# Mutating a Nanobody Against a Microviridae Nonstructural Protein

The target was a nonstructural protein from unclassified Microviridae, possibly a single domain of it: MAQLLMAYQMRDVRNDVTFDPFFCFSDGEAKRRIRTLLACPQGSNAFCSHPTEFELYRVGSYDRCKVGFDSCVPVSLGVLSDL

The starting nanobody, numbered sequentially along its chain, was: EVQLVESGGGLVQPGGSLRLSCAASGFDVIGYITAWFRQAPGKEREFVAESEIGGTPKYGASVVGRFTMSRDDSKNTVYLQMNSLRAEDTAVYYCAAIDSILRGGSYAYWGQGTLVTVSS

Backbone model:
Amino acid sequence: MAQLLMAYQMRDVRNDVTFDPFFCFSDGEAKRRIRTLLACPQGSNAFCSHPTEFELYRVGSYDRCKVGFDSCVPVSLGVLSDL
Amino acid sequence: EVQLVESGGGLVQPGGSLRLSCAASGFDVIGYITAWFRQAPGKEREFVAESEIGGTPKYGASVVGRFTMSRDDSKNTVYLQMNSLRAEDTAVYYCAAIDSILRGGSYAYWGQGTLVTVSS
Repeated sequence: MAQLLMAYQMRDVRNDVTFDPFFCFSDGEAKRRIRTLLACPQGSNAFCSHPTEFELYRVGSYDRCKVGFDSCVPVSLGVLSDL
Repeated sequence: EVQLVESGGGLVQPGGSLRLSCAASGFDVIGYITAWFRQAPGKEREFVAESEIGGTPKYGASVVGRFTMSRDDSKNTVYLQMNSLRAEDTAVYYCAAIDSILRGGSYAYWGQGTLVTVSS
């Protein structure tokens, strides 16, 4: 019914920049979404242009039926080029 | 691969209603910003509506109050309900999408369009 969503962030490891979180139902879904992003025409976004410079993290979750967010110790899912 | 397919266009009388659908494949609409644009013959493409999960849909001034954008994430489909149609609404309507991660960028995916004709 109400589903727990996992929260993810990408981090630019060279410039120490962290991007706004996005949400998926699982790590597998998050990785597939990133693969689609990377399959764009060369140079259309920073991620597909420089996939070795960004790392994907799982950073928390929330239940869509509750107010609030449950953070976790960030778990690295790897550099985008390796996903 | 990523694909957007519009449907629901056709001929309708002024004052009538029509619902357009945009079926997405190759990605989940829940994580994307989706939009409708239209282009009438001899005119520039015009923004119609935009929606993102968790946000309030935005509308172009020429259609606000008459058109309603909605989503059905379980069917991976977005809709445009068009009411009180006028002759100036005649155009090819396009569905577009961009991953919300790239918010502020140009729409990456576009459908082929569906023709709406409003005439007596």

Every structure and binding effect described here was predicted by computation, and none was measured.

## 1. S106P

Binder S106, in CDR3, had no steady target contact. With S106P, predicted binding got worse, so the starting design remained the template, the best design so far. No reliable pose emerged, perhaps because proline restricted the loop's backbone.

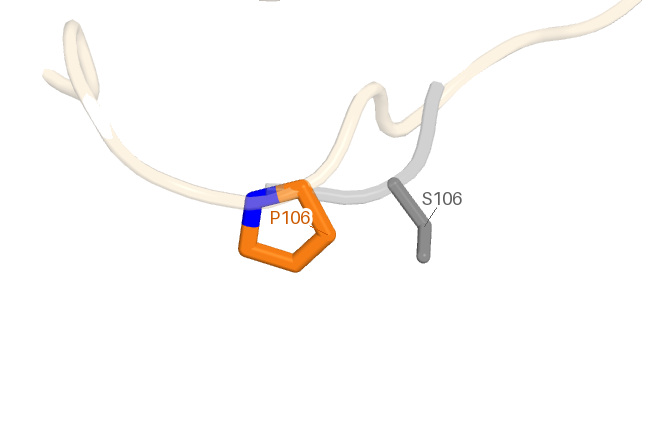
S106P, with no target residue near enough to draw; close-ups show old side chains in gray, new ones in orange and target residues in blue. In every panel, a dashed line is a polar contact in that particular model; the text goes by what most predictions agree on, which may be fewer bonds.

## 2. G54F

Binder G54, in CDR2, made no lasting contact. In simulations, the G54F variant was predicted to bind more favorably, and it became the template. The new ring lay against target F23 and Y62, probably burying aromatic surface that glycine had left uncovered. Binder D73, in the framework, also gained a salt bridge to target R64.

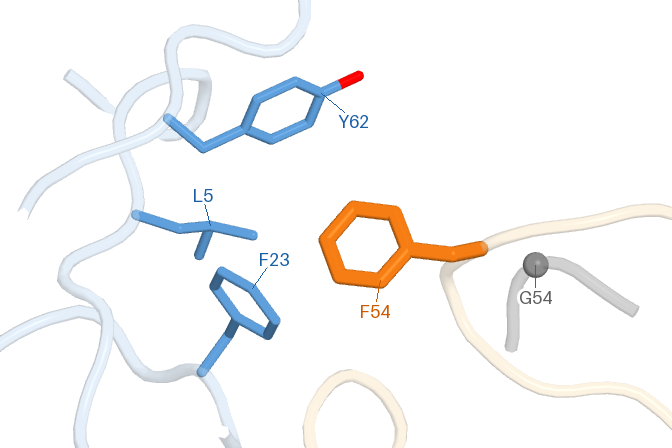
G54F with target L5, F23 and Y62.

## 3. G105F

Binder G105, in CDR3, also lacked a stable contact. According to the model, G105F likely left binding unchanged, and it was not kept. The ring rested on target N45, a polar loop residue that may have offered little hydrophobic reward.

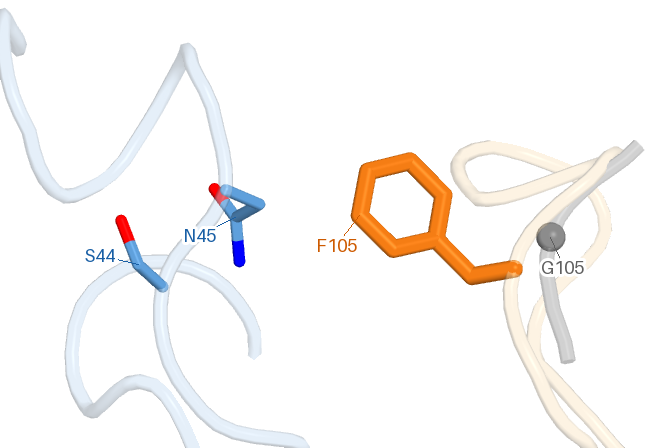
G105F with target S44 and N45.

## 4. S106K

The next candidate placed lysine at the noncontacting binder S106. This yielded a binder predicted to grip about as firmly as the template, which stayed. Lysine found no steady partner either, suggesting that its charge mattered little here.

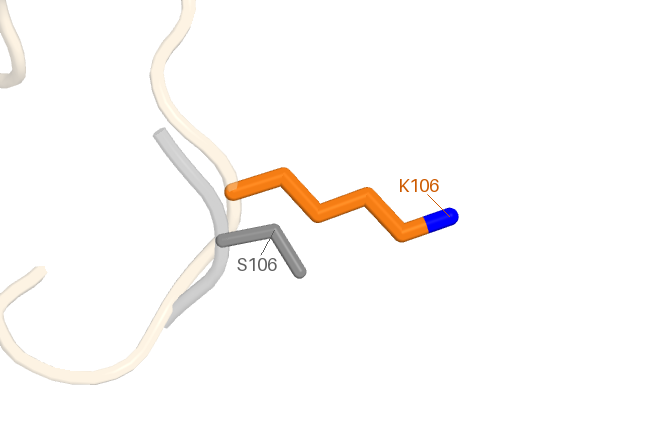
S106K, with no target residue near enough to draw.

## 5. F54V

Binder F54 packed against target F23 and Y62. The F54V mutant looked like a step backward in the predictions and was dropped. Valine held neither contact, presumably being too short to reach the aromatic pair.

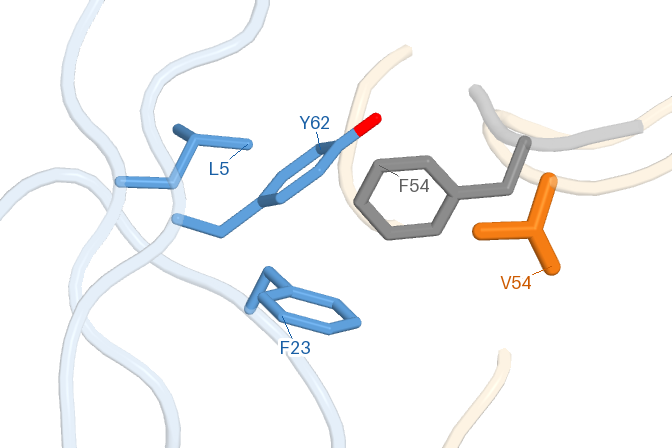
F54V with target L5, F23 and Y62.

## 6. I101T

Binder I101, in CDR3, sat against target F22, L37 and F47. Mutation I101T greatly weakened predicted binding and was discarded. The model could not place this candidate with confidence. A smaller side chain bearing a hydroxyl probably suited that hydrophobic cluster poorly.

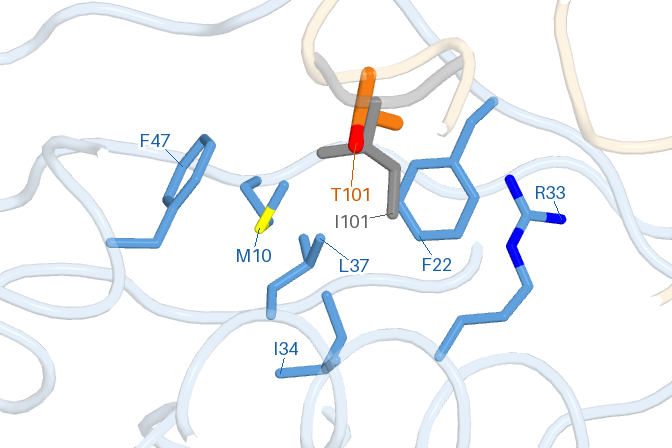
I101T, laid onto the earlier pose, with target M10, F22, R33, I34, L37 and F47.

## 7. Y109I

Binder Y109, in CDR3, only grazed target T36. With Y109I, computed binding stayed about where it was, and the template stood. Isoleucine made no steady contact, so the tyrosine's light touch appeared dispensable.

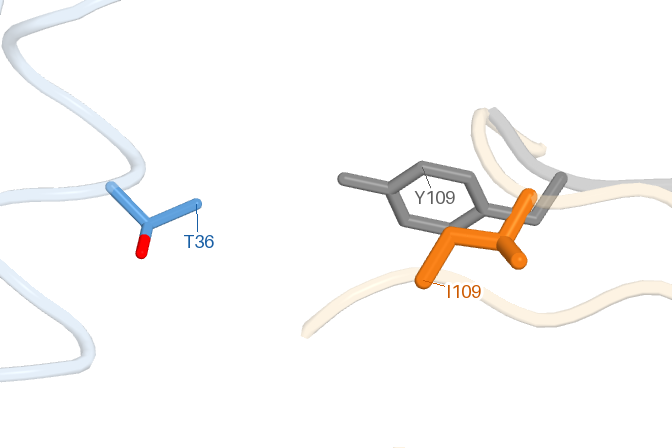
Y109I with target T36.

## 8. I30V

Binder I30, in CDR1, leaned on target L5 and F25. The I30V variant was computed to bind more favorably, and it became the template. Valine kept both partners, while binder D99 lost its packing on target L37 and binder L102 lost its packing on target F47. The shorter side chain may have fitted more comfortably, but the contacts did not explain the gain.

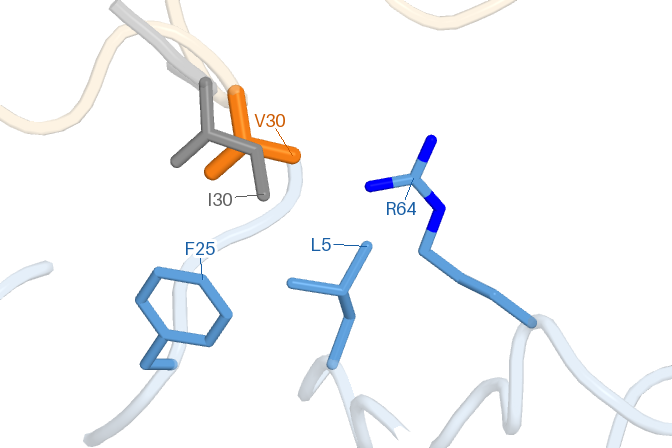
I30V with target L5, F25 and R64.

## 9. G55R, G105F and S106K

This candidate combined G55R in CDR2 with G105F and S106K in CDR3, all at binder positions without steady contacts. The model indicated that the trio likely enhanced binding, and all three were carried forward.

F105 packed against target Q42 and N45, K106 formed a backbone hydrogen bond to Q42, and R55 found no lasting partner. Binder A108 also met Q42 and binder F54 reached target L5, while binder I53 left target R64. Closer engagement of the Q42 loop may have helped, but no single mutation could be credited: two had been neutral alone on an earlier template, and G55R was never isolated.

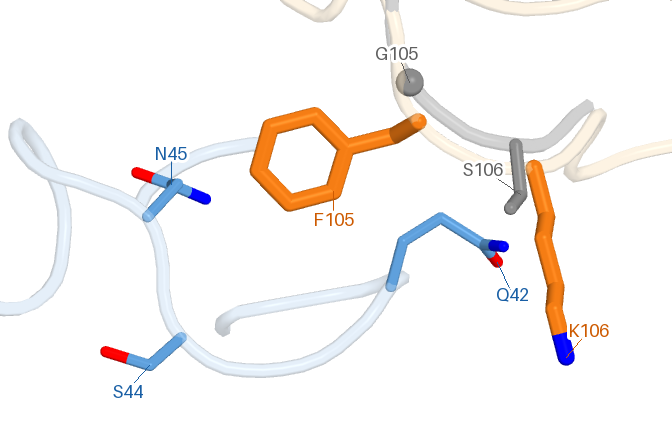
G105F and S106K with target Q42, S44 and N45.

## 10. Y32F, I98A and A108K

Binder Y32, in CDR1, hydrogen-bonded to target R32 and packed against R33; in CDR3, I98 brushed target Q42 and A108 rested on it. Together, Y32F, I98A and A108K yielded a binder predicted to grip far less firmly, and none was kept.

The pose changed, leaving F32 against target N45 and both A98 and K108 without steady contacts. Losing the tyrosine hydroxyl was one plausible cause, but it could not be separated from the other changes.

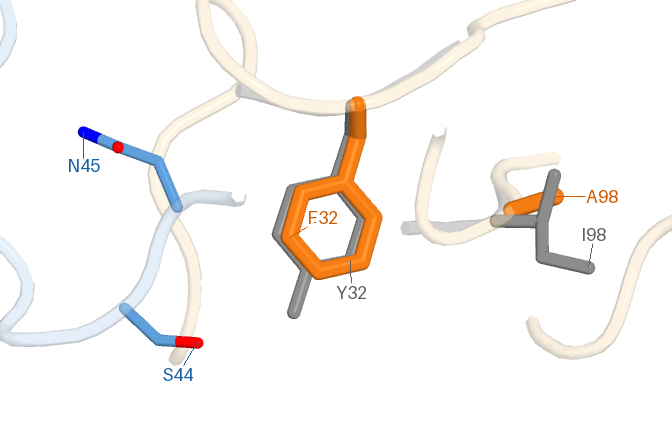
Y32F and I98A, with the old binder laid onto the new pose, near target S44 and N45.

## 11. S100T

Binder S100, in CDR3, hydrogen-bonded to target R33. The S100T mutant looked like an improvement in the predictions and became the template. Threonine preserved the bond, although binder F54 lost touch with target L5. No added contact accounted for the gain; the branched side chain may have steadied the loop.

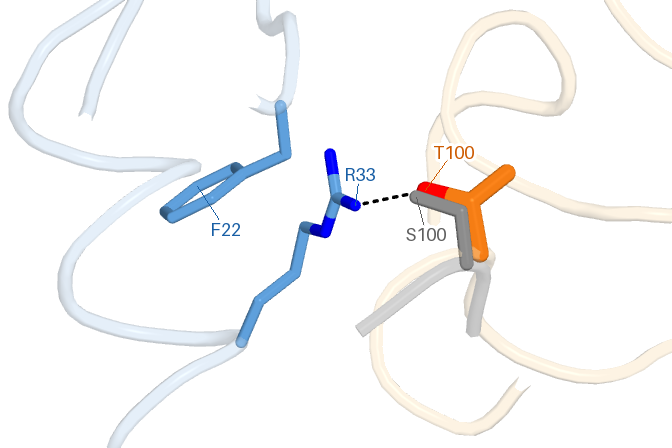
S100T with target F22 and R33.

## 12. A108L

Binder A108 lay against target Q42. Mutation A108L weakened predicted binding and was set aside. Leucine met target P41 instead, while binder I101 lost target F47 and binder L102 lost target N45. The extra bulk probably nudged CDR3 out of place.

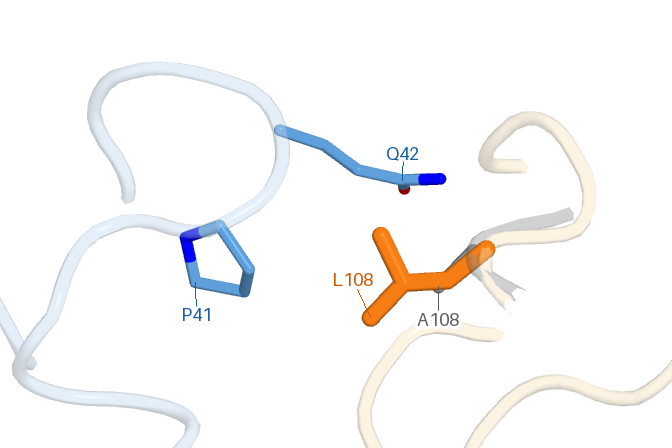
A108L with target P41 and Q42.

## 13. Y107F

Binder Y107, in CDR3, made only glancing contact with target Q42. With Y107F, modelled binding held roughly steady, and the template was retained. Phenylalanine touched Q42 just as lightly, suggesting that the hydroxyl contributed little.

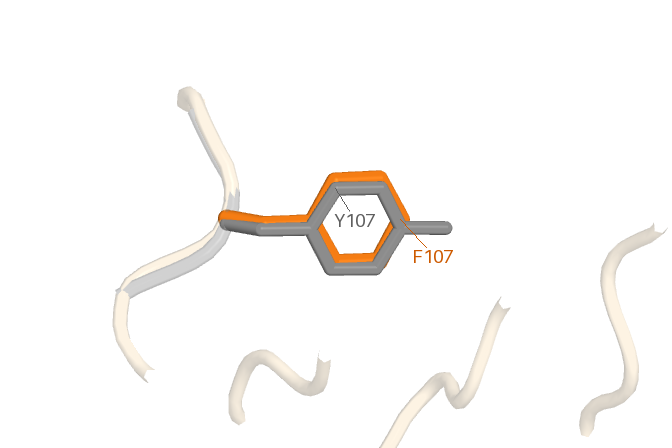
Y107F, with no target residue near enough to draw.

## 14. G31Q, F54Q and I101Y

Binder G31, in CDR1, made a backbone hydrogen bond to target R33. Binder F54 covered target F23 and Y62, and binder I101 contacted target M10, F22, L37 and F47. In simulations, the variant carrying G31Q, F54Q and I101Y was predicted to bind far less favorably, and it was rejected.

No dependable pose was found. Polar groups had entered two hydrophobic patches, and a side chain had appeared beside a backbone contact; any of these changes might have been responsible.

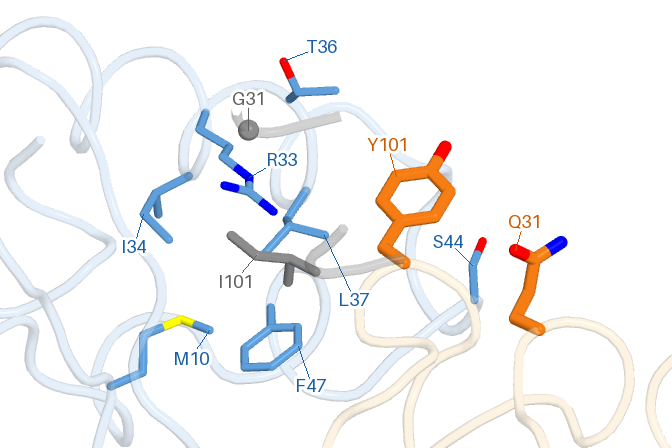
I101Y and G31Q with target M10, R33, I34, T36, L37, S44 and F47.

## 15. F105R

Binder F105 rested on target Q42. By the model's account, F105R likely diminished binding sharply, and it was not adopted. The binder took a different pose, in which arginine had no steady contact. Since glycine had earlier served as well as phenylalanine, the added charge beside binder K106 may have mattered more than the lost ring.

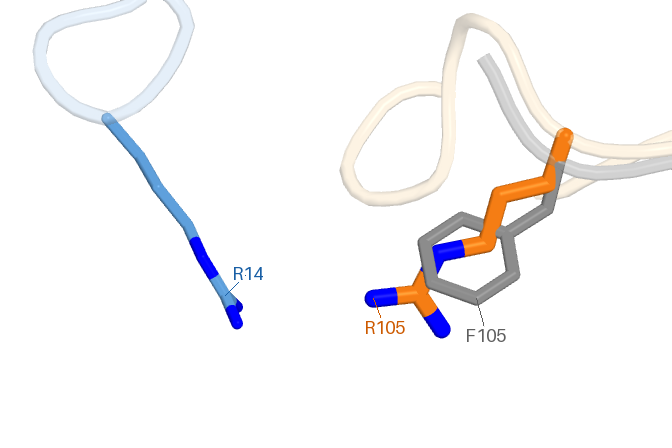
F105R, with the old binder laid onto the new pose, near target R14.

## 16. L102F

Binder L102, in CDR3, packed against target L37 and N45. L102F yielded a binder expected to grip much less firmly, and leucine stayed. Phenylalanine kept only L37. Binder Y32 also lost target R32 and R33, and binder A108 lost target Q42, suggesting that the larger ring disturbed the fit well beyond its own site.

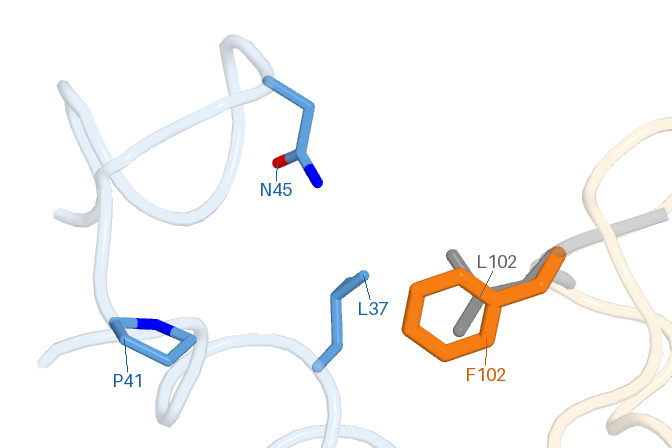
L102F with target L37, P41 and N45.

## 17. I101L

Binder I101 was in contact with target M10, F22, L37 and F47. The I101L mutant looked about even in the predictions, so isoleucine remained. Leucine retained only M10 and F22; binder L102 lost target N45 and binder A108 lost target Q42, while binder I53 regained target R64. Similar size and hydrophobicity probably allowed leucine to serve where threonine had not.

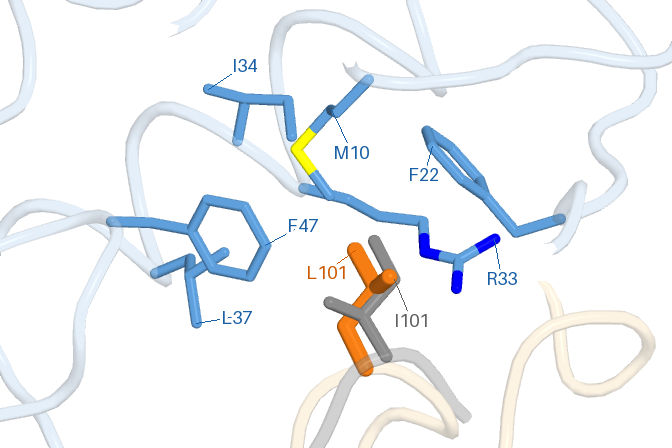
I101L with target M10, F22, R33, I34, L37 and F47.

## 18. F54W

Binder F54 still lay on target F23 and Y62. Mutation F54W greatly weakened predicted binding and was discarded. Tryptophan kept both partners and added target L5, but binder Y32 lost its packing on target R33, and binder F105 and A108 both left target Q42. The larger ring seemed to gain local contact by unsettling the rest of the interface.

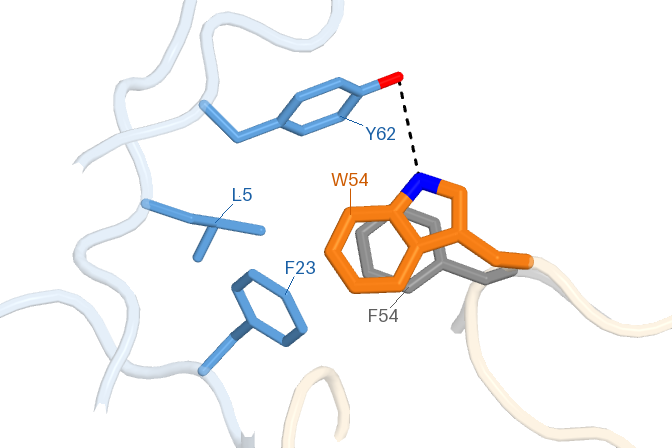
F54W with target L5, F23 and Y62.

## The final design and the target's preferences

The best design was candidate 11, carrying I30V, G54F, G55R, S100T, G105F and S106K. It was predicted to bind far better than the starting nanobody, with a confidently modelled interface.

Its sequence was: EVQLVESGGGLVQPGGSLRLSCAASGFDVVGYITAWFRQAPGKEREFVAESEIFRTPKYGASVVGRFTMSRDDSKNTVYLQMNSLRAEDTAVYYCAAIDTILRGFKYAYWGQGTLVTVSS

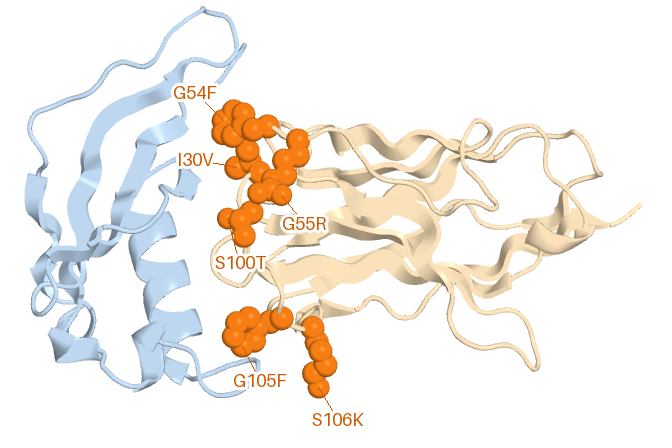
The final complex, with the target in pale blue, the binder in pale orange and the side chains changed from the start as orange spheres.

The predictions favored hydrophobic side chains of closely matched size. These were valine at binder position 30 against target L5 and F25, phenylalanine at 54 against target F23 and Y62, isoleucine or leucine at 101 in the target cluster around M10 and F22, and leucine at 102 against target L37 and N45.

The favored design also surrounded target R33 with the binder's G31 backbone, Y32 ring, D99 carboxylate and T100 hydroxyl, with threonine preferred over serine. Binder Y32 hydrogen-bonded to target R32, binder D73 paired with target R64, and binder F105 and the small A108 rested on target Q42. Binder D28 packed on target F25 and made a backbone hydrogen bond to target E29, despite their like charges. Binder positions 107 and 109 tolerated the mutations tried.

The predictions disfavored extra bulk at binder positions 54, 102 and 108, a short side chain at 54, polar threonine at 101, arginine at 105 and proline at 106. Overall, they favored side chains that filled their own sites without displacing contacts elsewhere.